Client: The target is guanine nucleotide binding protein (G protein), alpha 15 (Gq class), tandem duplicate 3, from a teleost fish; the sequence may be one domain of it.
Target sequence: MTESAIIIFWPSIFSSGTGESGKTTFIRQMRIIHGRGFSEEERRTFAKCIFQNIVTAMKAMTGAMTTLRIPYHNPENEMYATWLRDVNTVQVSQLERGYVDGIRRLWADSGIRACYSRRCEYQLLDSTEYYMSNLDRISAPDYIPTEQDVLRVRFPTTGIHDYSFTINKI
Starting nanobody, numbered straight along the chain: QVQLVESGGGLVQVGGSLRLSCVVSGSSFVLAEVGWYRQAPGKRREMVADIWGLDTAEYAGSVKGRFTISRDNAKKTSYLQMNNVKPEDTGVYYCRLKHNGEYWGQGTQVTVSS

Predicted starting complex, target first:
């Protein structure tokens, strides 16, 4: 009888805001290929990080609107962007209805979309368009992360520090 | 420091109307979920109405068609318009804000008399 390999997921530490090394992403891909993916219970443990990635991504774009001097198409969206920057990302455990509505509105703003097209000029999670395009599914009350949702997760800090899901992700 | 201050409670006759206000300070307001909850003596606190996002509102079944929640983002104020009140609407009405946590006001008493 062949035992399944246990791969311990260890986020790496990187300065300057990319959040996650290619090694960590590779380890998650190898788990999917060799272990036939993550169980439903394992995938559920990623939900909080996915939500925090979404908030982080929109905060990065609203910040870049300021530094690149890109105006919002709808001026009201500046108020929503300012409010979102006040959200404490590390405390986010679910996508509250107000966050979802604000993020959807901002993602639909043509100024934000222009800012996204210039993403090479600032730091933005490479999972941004994927998560924003799936916002309605991810924000559903009965949401269970898919394997693709899990593969796309990026951690803002990396290292051997314990997130509650670190062992279960392997 | 986040503060929620309710006002507008009091005595109202059956079939009458009352408007409650909740002024929020010390927090962002425009995308926050703001709600009204009520508690009668000996009962659990129950949701009455919530408003969030682009003024999307949700109501308890017992108040649909009689109560209206609204807000004024410039004043950081939520309103609960209570029309055609019934004796079962009597209780302490609490304002709730969800943004970087959950915050409650101290409540305002509404008493419906015949």
């Amino acid at each position: 009888m062949t035992e399944s390999a246990i791969i311990i997921f260890w986020p790496s530490i990187f300065s300057s805001g990319t959040g996650e090394s290619g090694k960590t992403t590779f380890i998650r891909q190898m788990r999917i290929i060799h272990g036939r993916g993550f169980s439903e219970e394992e995938r559920r443990t990623f939900a909080k990080c996915i939500f925090q990635n979404i908030v982080t991504a929109m905060k990065a774009m609203t910040g870049a609107m300021t530094t690149l001097r890109i105006p919002y198409h709808n001026p009201e969206n500046e108020m929503y962007a300012t409010w979102l920057r006040d959200v404490n990302t590390v405390q986010v455990s679910q996508l509250e209805r107000g966050y979802v509505d604000g993020i959807r509105r901002l993602w639909a703003d043509s100024g934000i979309r222009a800012c996204y097209s210039r993403r090479c000029e600032y730091q933005l999670l490479d999972s941004t368009e994927y998560y924003m395009s799936n916002l309605d599914r991810i924000s559903a009350p009965d949401y269970i992360p898919t394997e693709q949702d899990v593969l796309r997760v990026r951690f803002p800090t990396t290292g051997i520090h314990d997130y509650s899901f670190t062992i279960n992700k392997i | 420091q986040v503060q929620l201050v309710e006002s507008g409670g009091g005595l109202v006759q059956v079939g009458g109307s009352l408007r409650l206000s909740c002024v929020v300070s010390g927090s962002s307001f425009v995308l926050a979920e703001v709600g009204w909850y009520r508690q009668a003596p000996g009962k659990r606190r129950e949701m009455v109405a919530d408003i969030w996002g682009l003024d999307t509102a949700e109501y308890a079944g017992s108040v649909k068609g009689r109560f209206t929640i609204s807000r004024d983002n410039a004043k950081k104020t939520s309103y609960l318009q209570m029309n055609n009140v019934k004796p079962e609407d009597t209780g302490v009405y609490y304002c709730r804000l969800k943004h970087n946590g959950e915050y409650w006001g101290q409540g305002t008493q509404v008493t419906v008399s015949s």
Nobody has measured binding here: the structures and the effects of each edit all come from a structure prediction model.

Client: Take the first variant, with three replacements: L31Q and A32S in CDR1, and H99Y in CDR3. Does the binder bind the target better with them?

Consultant: No, worse, by the model's prediction. In the template, the binder's L31 packs against Y80, W83 and G102 of the target, while H99 hydrogen-bonds to W83 and D86. In the variant, Q31 keeps only W83, S32 has no lasting contact, and Y99 merely grazes the target's own Y99. The whole pose shifts, and S28 and N100 lose their hydrogen bonds to D86 as well. Losing so many polar links to D86 could account for the drop, but with three replacements made together, none can be singled out. The starting design stays the template.

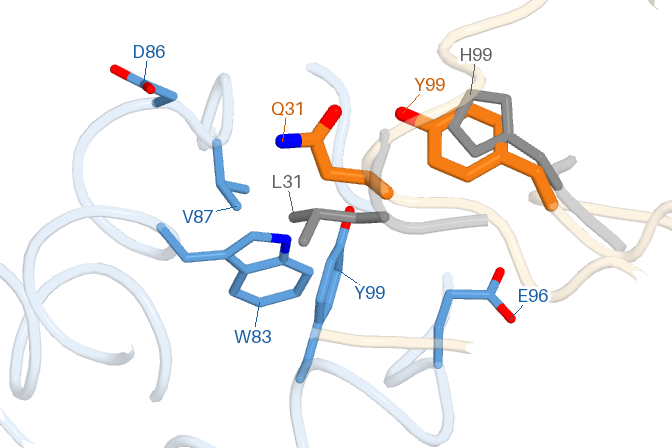
L31Q and H99Y near target residues W83, D86, V87, E96 and Y99, with old side chains gray, new ones orange and the target blue; the old binder is laid onto the new pose. The close-ups each come from a single predicted structure, whose polar contacts are dashed; some don't hold up in repeat predictions, and the text doesn't count them.

Client: Next, L31P in CDR1 with D50N and G53L in CDR2. Is binding better after these, or not?

Consultant: Not. It's far worse in the prediction. The template has L31 packed on Y80, W83 and G102, D50 in a salt bridge with R97, and G53 just touching G98 and D101. The model can't place any of the three new side chains with confidence, so there are no new contacts to read. One possible reason is that leucine brings bulk to a spot where glycine had only brushed the target, but the blame can't be divided among the three. The template is unchanged.

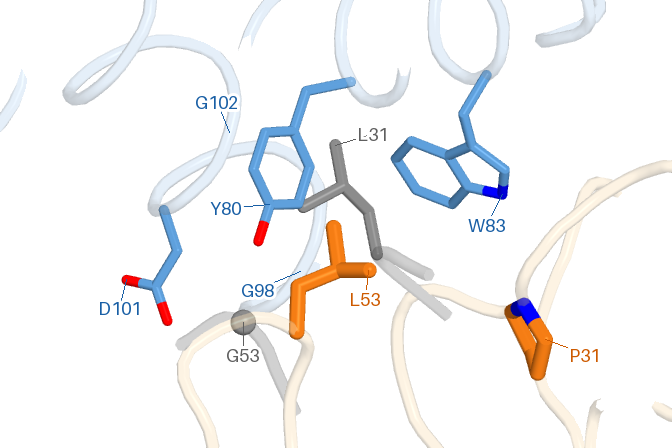
L31P and G53L near target residues Y80, W83, G98, D101 and G102, with the variant laid onto the earlier design's pose.

Client: True or false: compared with the template, W52T in CDR2 changes binding to the target very little.

Consultant: False; predicted binding deteriorates, and by a wide margin. W52 lies across R97 and G98 of the target. Tryptophan is large, flat and aromatic, able to cover a glycine and the side chain of an arginine together. Threonine is far smaller and has no ring, and the model finds no reliable position for it. The likely reason is the lost packing surface. W52 stays in the template.

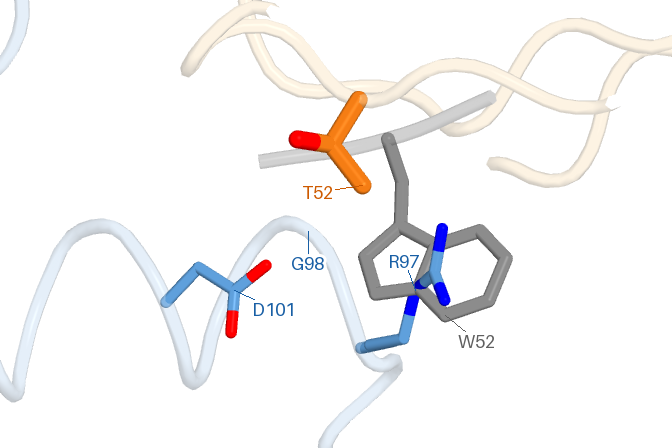
W52T near target residues R97, G98 and D101.

Client: Does S28D, in CDR1, bring about stronger binding than that of the template?

Consultant: No, binding is predicted to weaken. S28 packs on W83 and hydrogen-bonds to D86. Aspartate is also small and polar, but it carries a negative charge, as D86 does. The model doesn't settle on a position for D28, so the contacts don't show what goes wrong, and like charges are only a suspicion. The template keeps S28.

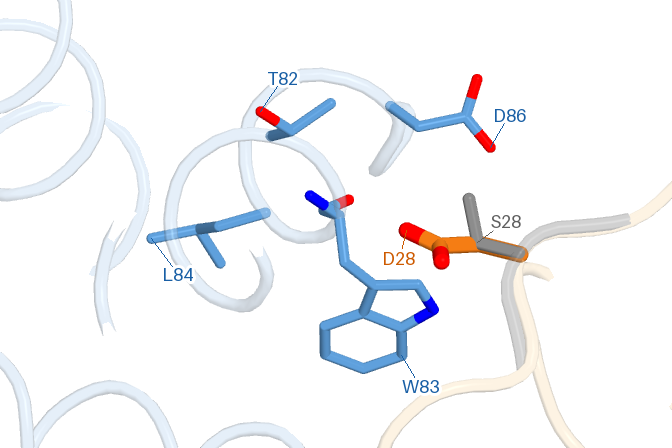
S28D near target residues T82, W83, L84 and D86, with the variant laid onto the earlier design's pose.

Client: Does the binder bind the target better with L54D in CDR2?

Consultant: No, far worse, according to the model. L54 packs on Y80 and R105. Aspartate is shorter and charged, so it is poorly suited to lying against a tyrosine ring. R105 might seem to invite an acid, yet no dependable placement for D54 emerges. The probable reason is that this position depends on greasy contact more than on charge. L54 remains.

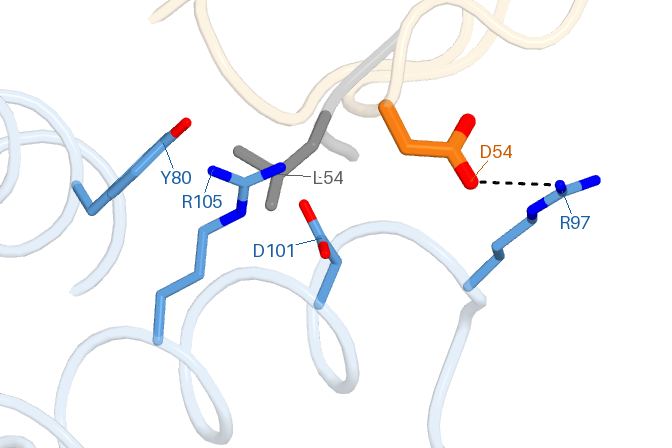
L54D near target residues Y80, R97, D101 and R105.

Client: Is binding better after L31G in CDR1, or not?

Consultant: Better, yes, in the prediction. That is surprising from the contacts alone: L31 packs on Y80, W83 and G102, whereas G31 only skims Y80, W83 and G98. K98 also gives up its packing on E96. Nothing visible is gained, so the contacts don't explain the improvement. They do suggest that leucine's bulk isn't needed here. The variant with G31 becomes the new template.

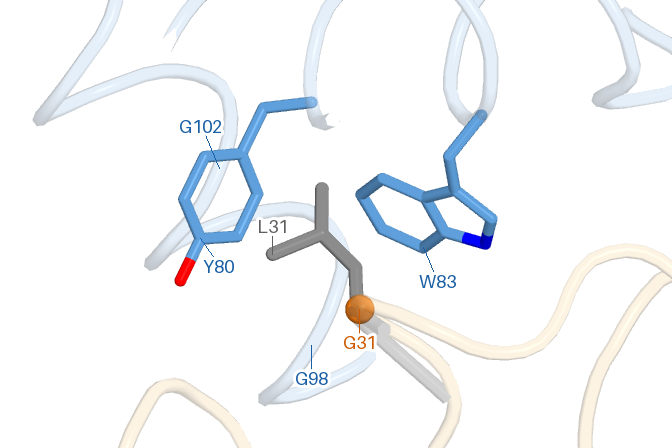
L31G near target residues Y80, W83, G98 and G102.

Client: True or false: compared with this new template, G53F in CDR2 changes binding very little.

Consultant: False; binding deteriorates greatly in the model. G53 has no side chain and lightly touches Y80 and D101. Phenylalanine puts a large ring in that place, and the model can't say with confidence where the ring goes. Crowding is the natural inference, since the glycine already sits against the target. G53 stays.

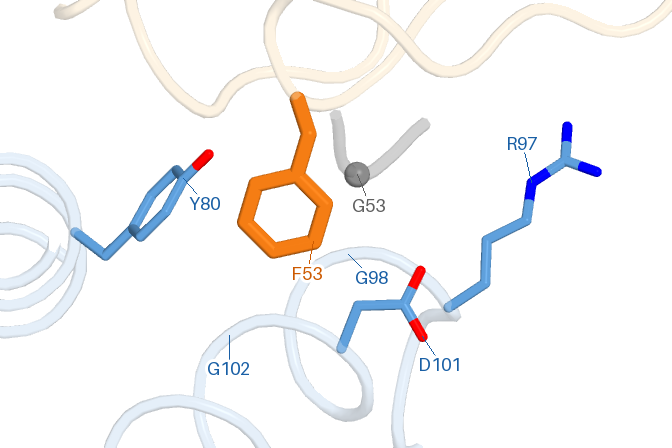
G53F near target residues Y80, R97, G98, D101 and G102.

Client: Does the trio E33R in CDR1, with G53S and L54I in CDR2, bring about stronger binding than that of the template?

Consultant: No, binding is predicted to be much weaker. In the template, E33 forms a salt bridge with R97, G53 touches Y80 and D101, and L54 makes light contact with Y80, D101 and R105. None of the replacements is placed confidently. E33R is the most drastic on paper, because it sets a positive charge near the positive R97, and that repulsion may contribute. Still, the prediction covers all three together and can't convict one. The template holds.

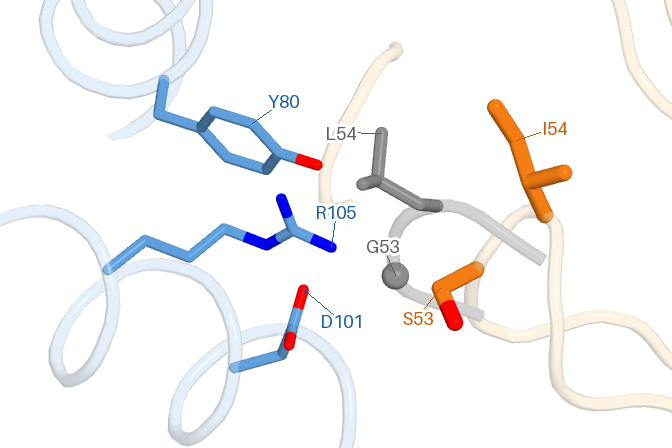
L54I and G53S near target residues Y80, D101 and R105.

Client: Does the binder bind the target better with E33S alone?

Consultant: No, far worse, the model predicts. E33's salt bridge with R97 disappears, and S33 makes no steady contact with the target. Serine is short and uncharged, so it can't replace that attraction; this is the likeliest reason for the fall. E33 is kept in the template.

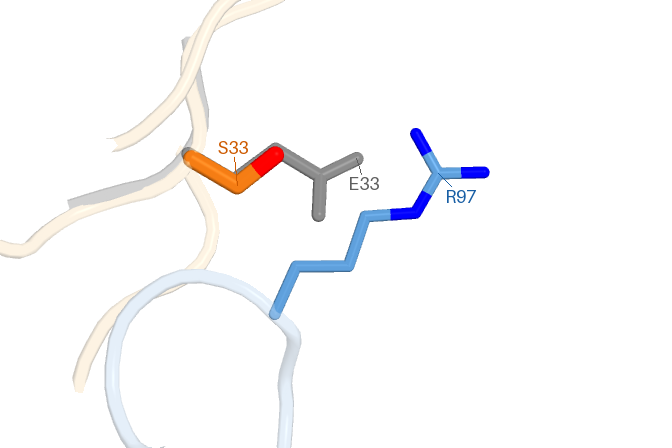
E33S near target residue R97.

Client: D50 in CDR2 pairs with the same arginine. Is binding better after D50N, or not?

Consultant: Not better; the prediction is essentially unchanged. D50's salt bridge with R97 is reduced to a glancing touch from N50, which is similar in size but neutral. A plausible reason for the small effect is that E33 still offers R97 a negative partner. So a salt bridge in the model isn't automatically worth much by itself. With no gain, D50 stays in the template.

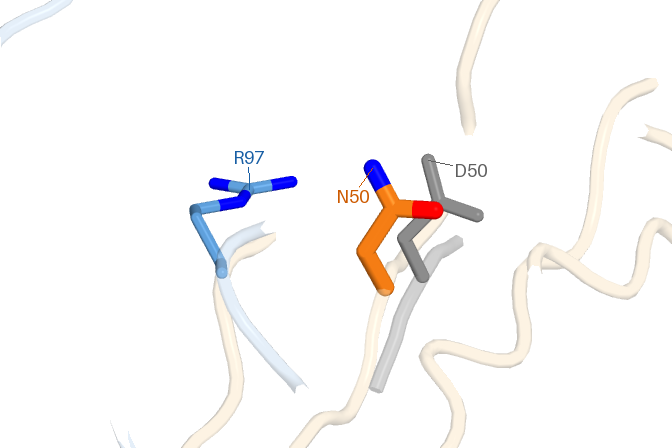
D50N near target residue R97.

Client: True or false: compared with the template, S28M in CDR1 changes binding to the target very little.

Consultant: False; binding deteriorates badly in the prediction. S28 packs on W83 and D86 and hydrogen-bonds to D86, while M28 only brushes W83. The disturbance spreads to CDR3: H99 loses its hydrogen bond to D86 and its packing on V87, and N100's side chain lets go of D86's backbone. A new salt bridge from D55 to R105 and a hydrogen bond from N100's backbone to E96 don't make up for it. Probably a greasy side chain is a poor neighbor for the charged D86. S28 stays.

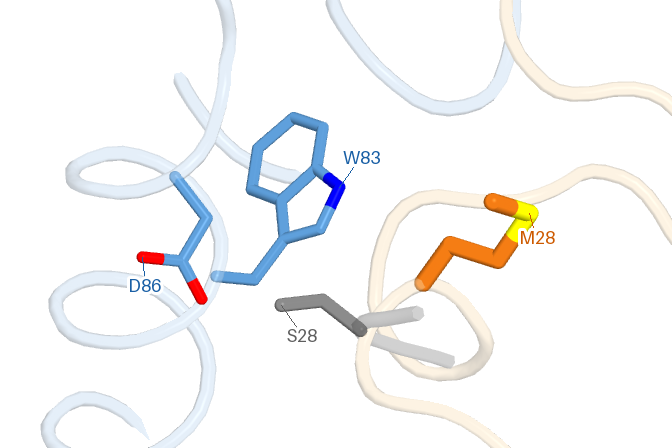
S28M near target residues W83 and D86.

Client: Does E33R, now by itself, bring about stronger binding than that of the template?

Consultant: No, binding weakens severely in the model. Here the new side chain does find a partner: R33 makes a salt bridge with E96 in place of E33's bridge with R97. L54 also gains packing on E76. But D50 loses its salt bridge with R97. The likely reason is that a positive charge is badly placed beside R97, and the bridge to E96 doesn't repay the cost. E33 remains in the template.

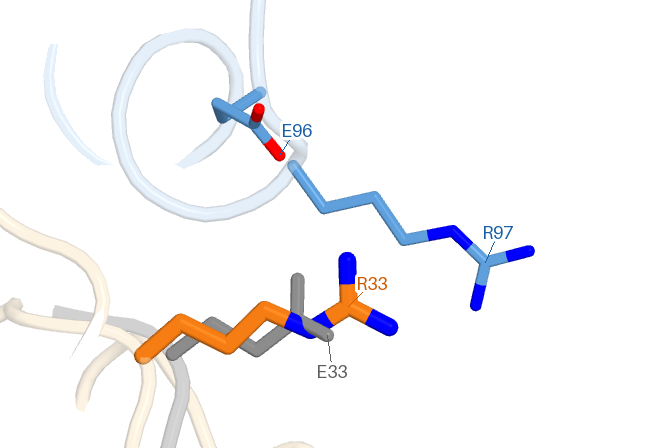
E33R near target residues E96 and R97.

Client: Back to position 31, where the template has glycine. Does the binder bind the target better with G31I?

Consultant: No, worse, by prediction. Yet the contacts look richer: I31 packs on Y80 and W83, which G31 only skims, L54 adds packing on E76 and M79, and H99 adds packing on D86. The contact list therefore doesn't explain the loss. A fair inference is that bulk at 31 carries a cost that the list doesn't show. G31 stays.

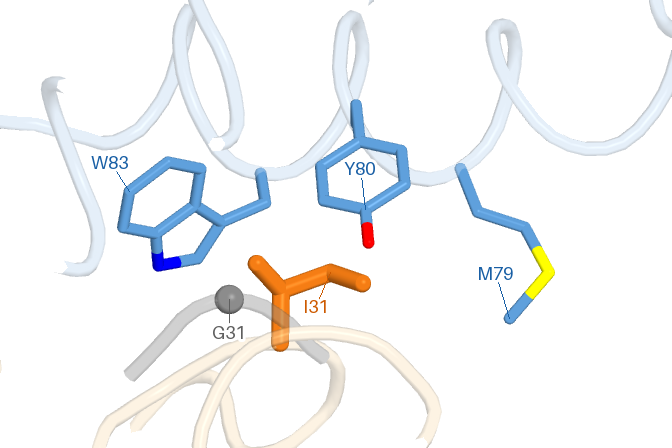
G31I near target residues M79, Y80 and W83.

Client: Its neighbor is V30, also in CDR1. Is binding better after V30G, or not?

Consultant: Better, yes, and by a large margin in the prediction. V30 packs on M79 and Y80; G30 has no side chain to do so and barely reaches M79 and W83. Other binder residues come closer instead: A32 packs on W83, W52 on D101 and L54 on E76. Removing the valine may make room for those contacts, though that is an inference. The variant with G30 and G31 becomes the template.

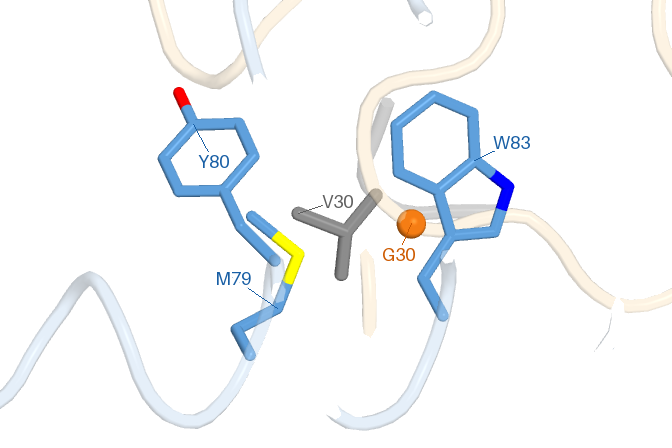
V30G near target residues M79, Y80 and W83.

Client: True or false: compared with that template, three joint replacements, S28E and E33T in CDR1 and T56K in CDR2, change binding very little.

Consultant: False; predicted binding improves. E28 gives up serine's hydrogen bond to D86 but packs on W83 and D86. T33 swaps the salt bridge with R97 for a hydrogen bond to E96. K56, where threonine had only touched D101 and R105, now packs on D101 and forms a salt bridge with it, despite sitting near the positive R105. H99 gains packing on D86, and R96 no longer crowds R97 with a like charge, but K98 loses its salt bridge with E96. Opposite charges at K56 and D101 are the simplest candidate for the gain, but nothing isolates it. All three replacements carry forward.

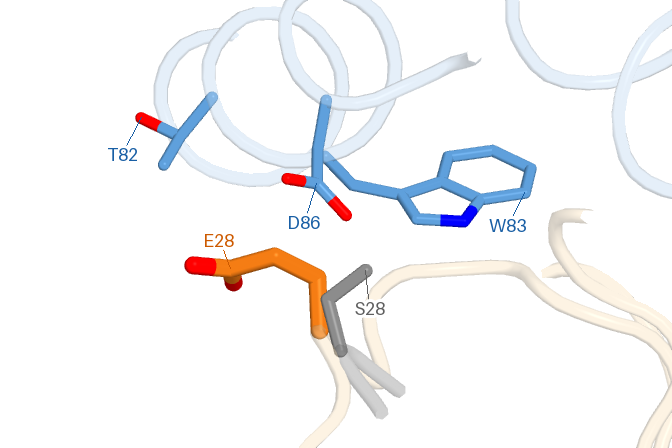
S28E near target residues T82, W83 and D86.

Client: Does D55H, in CDR2, bring about stronger binding than that of this template?

Consultant: No, binding is predicted to be far weaker. D55 has no steady contact to lose, and H55 only grazes E76 and Y80. The pose shifts, however. E28 and A32 lose their packing on W83, and E28 also leaves D86. In exchange, E28's side chain hydrogen-bonds to N88's backbone, G30's backbone hydrogen-bonds to W83, and L54 packs on W83. The contacts don't reveal why one replacement moves so much. The template keeps D55.

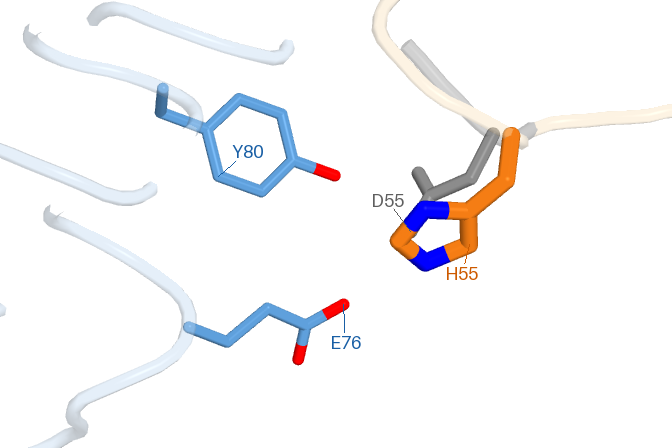
D55H near target residues E76 and Y80, with the old binder laid onto the new pose.

Client: Which design is the overall best, then?

Consultant: The one with S28E, V30G, L31G, E33T and T56K, predicted to bind far better than the starting nanobody.
Final sequence: QVQLVESGGGLVQVGGSLRLSCVVSGSEFGGATVGWYRQAPGKRREMVADIWGLDKAEYAGSVKGRFTISRDNAKKTSYLQMNNVKPEDTGVYYCRLKHNGEYWGQGTQVTVSS

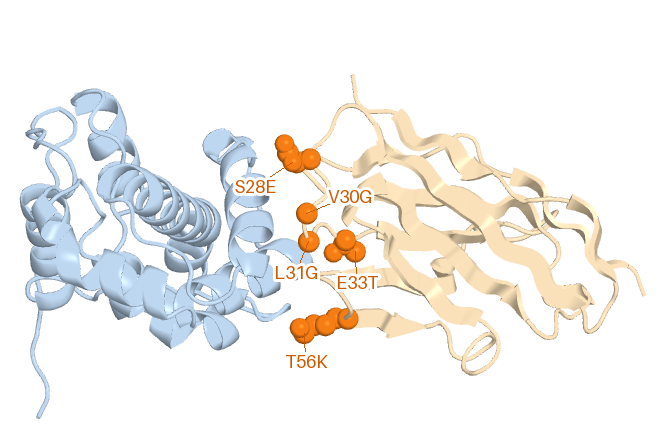
The whole final complex, with the target pale blue, the binder pale orange, and the side chains that differ from the start as orange spheres.

Client: What does this target want from a binder?

Consultant: The predictions favor a large aromatic at 52, over R97 and G98, and a greasy side chain at 54, against E76 and M79. H99 and N100 supply hydrogen bonds around D86 and N88; tyrosine at 99 fared worse, but only alongside other changes, and N100 is untested.

R97 favors negative partners, here D50 and E58. D50N cost little when E33 was present, and E58 was never varied. At 33, serine and arginine each did much worse alone, while threonine was accepted only with E28 and K56, so glutamate is not strictly required. Lysine at 56 suits D101, with the same shared credit.

Small is favored at 30 and 31, where glycine beat valine and leucine, and probably at 53, where phenylalanine did badly. Position 28 is delicate: aspartate and methionine lost ground, while glutamate came in with a winning group.

What to avoid, then, is bulk at 31 and 53, a positive charge at 33, an acid at 54, and histidine at 55, even though D55 itself touches nothing steadily. Contact counts alone are a poor guide: G31 did better with fewer, and I31 worse with more.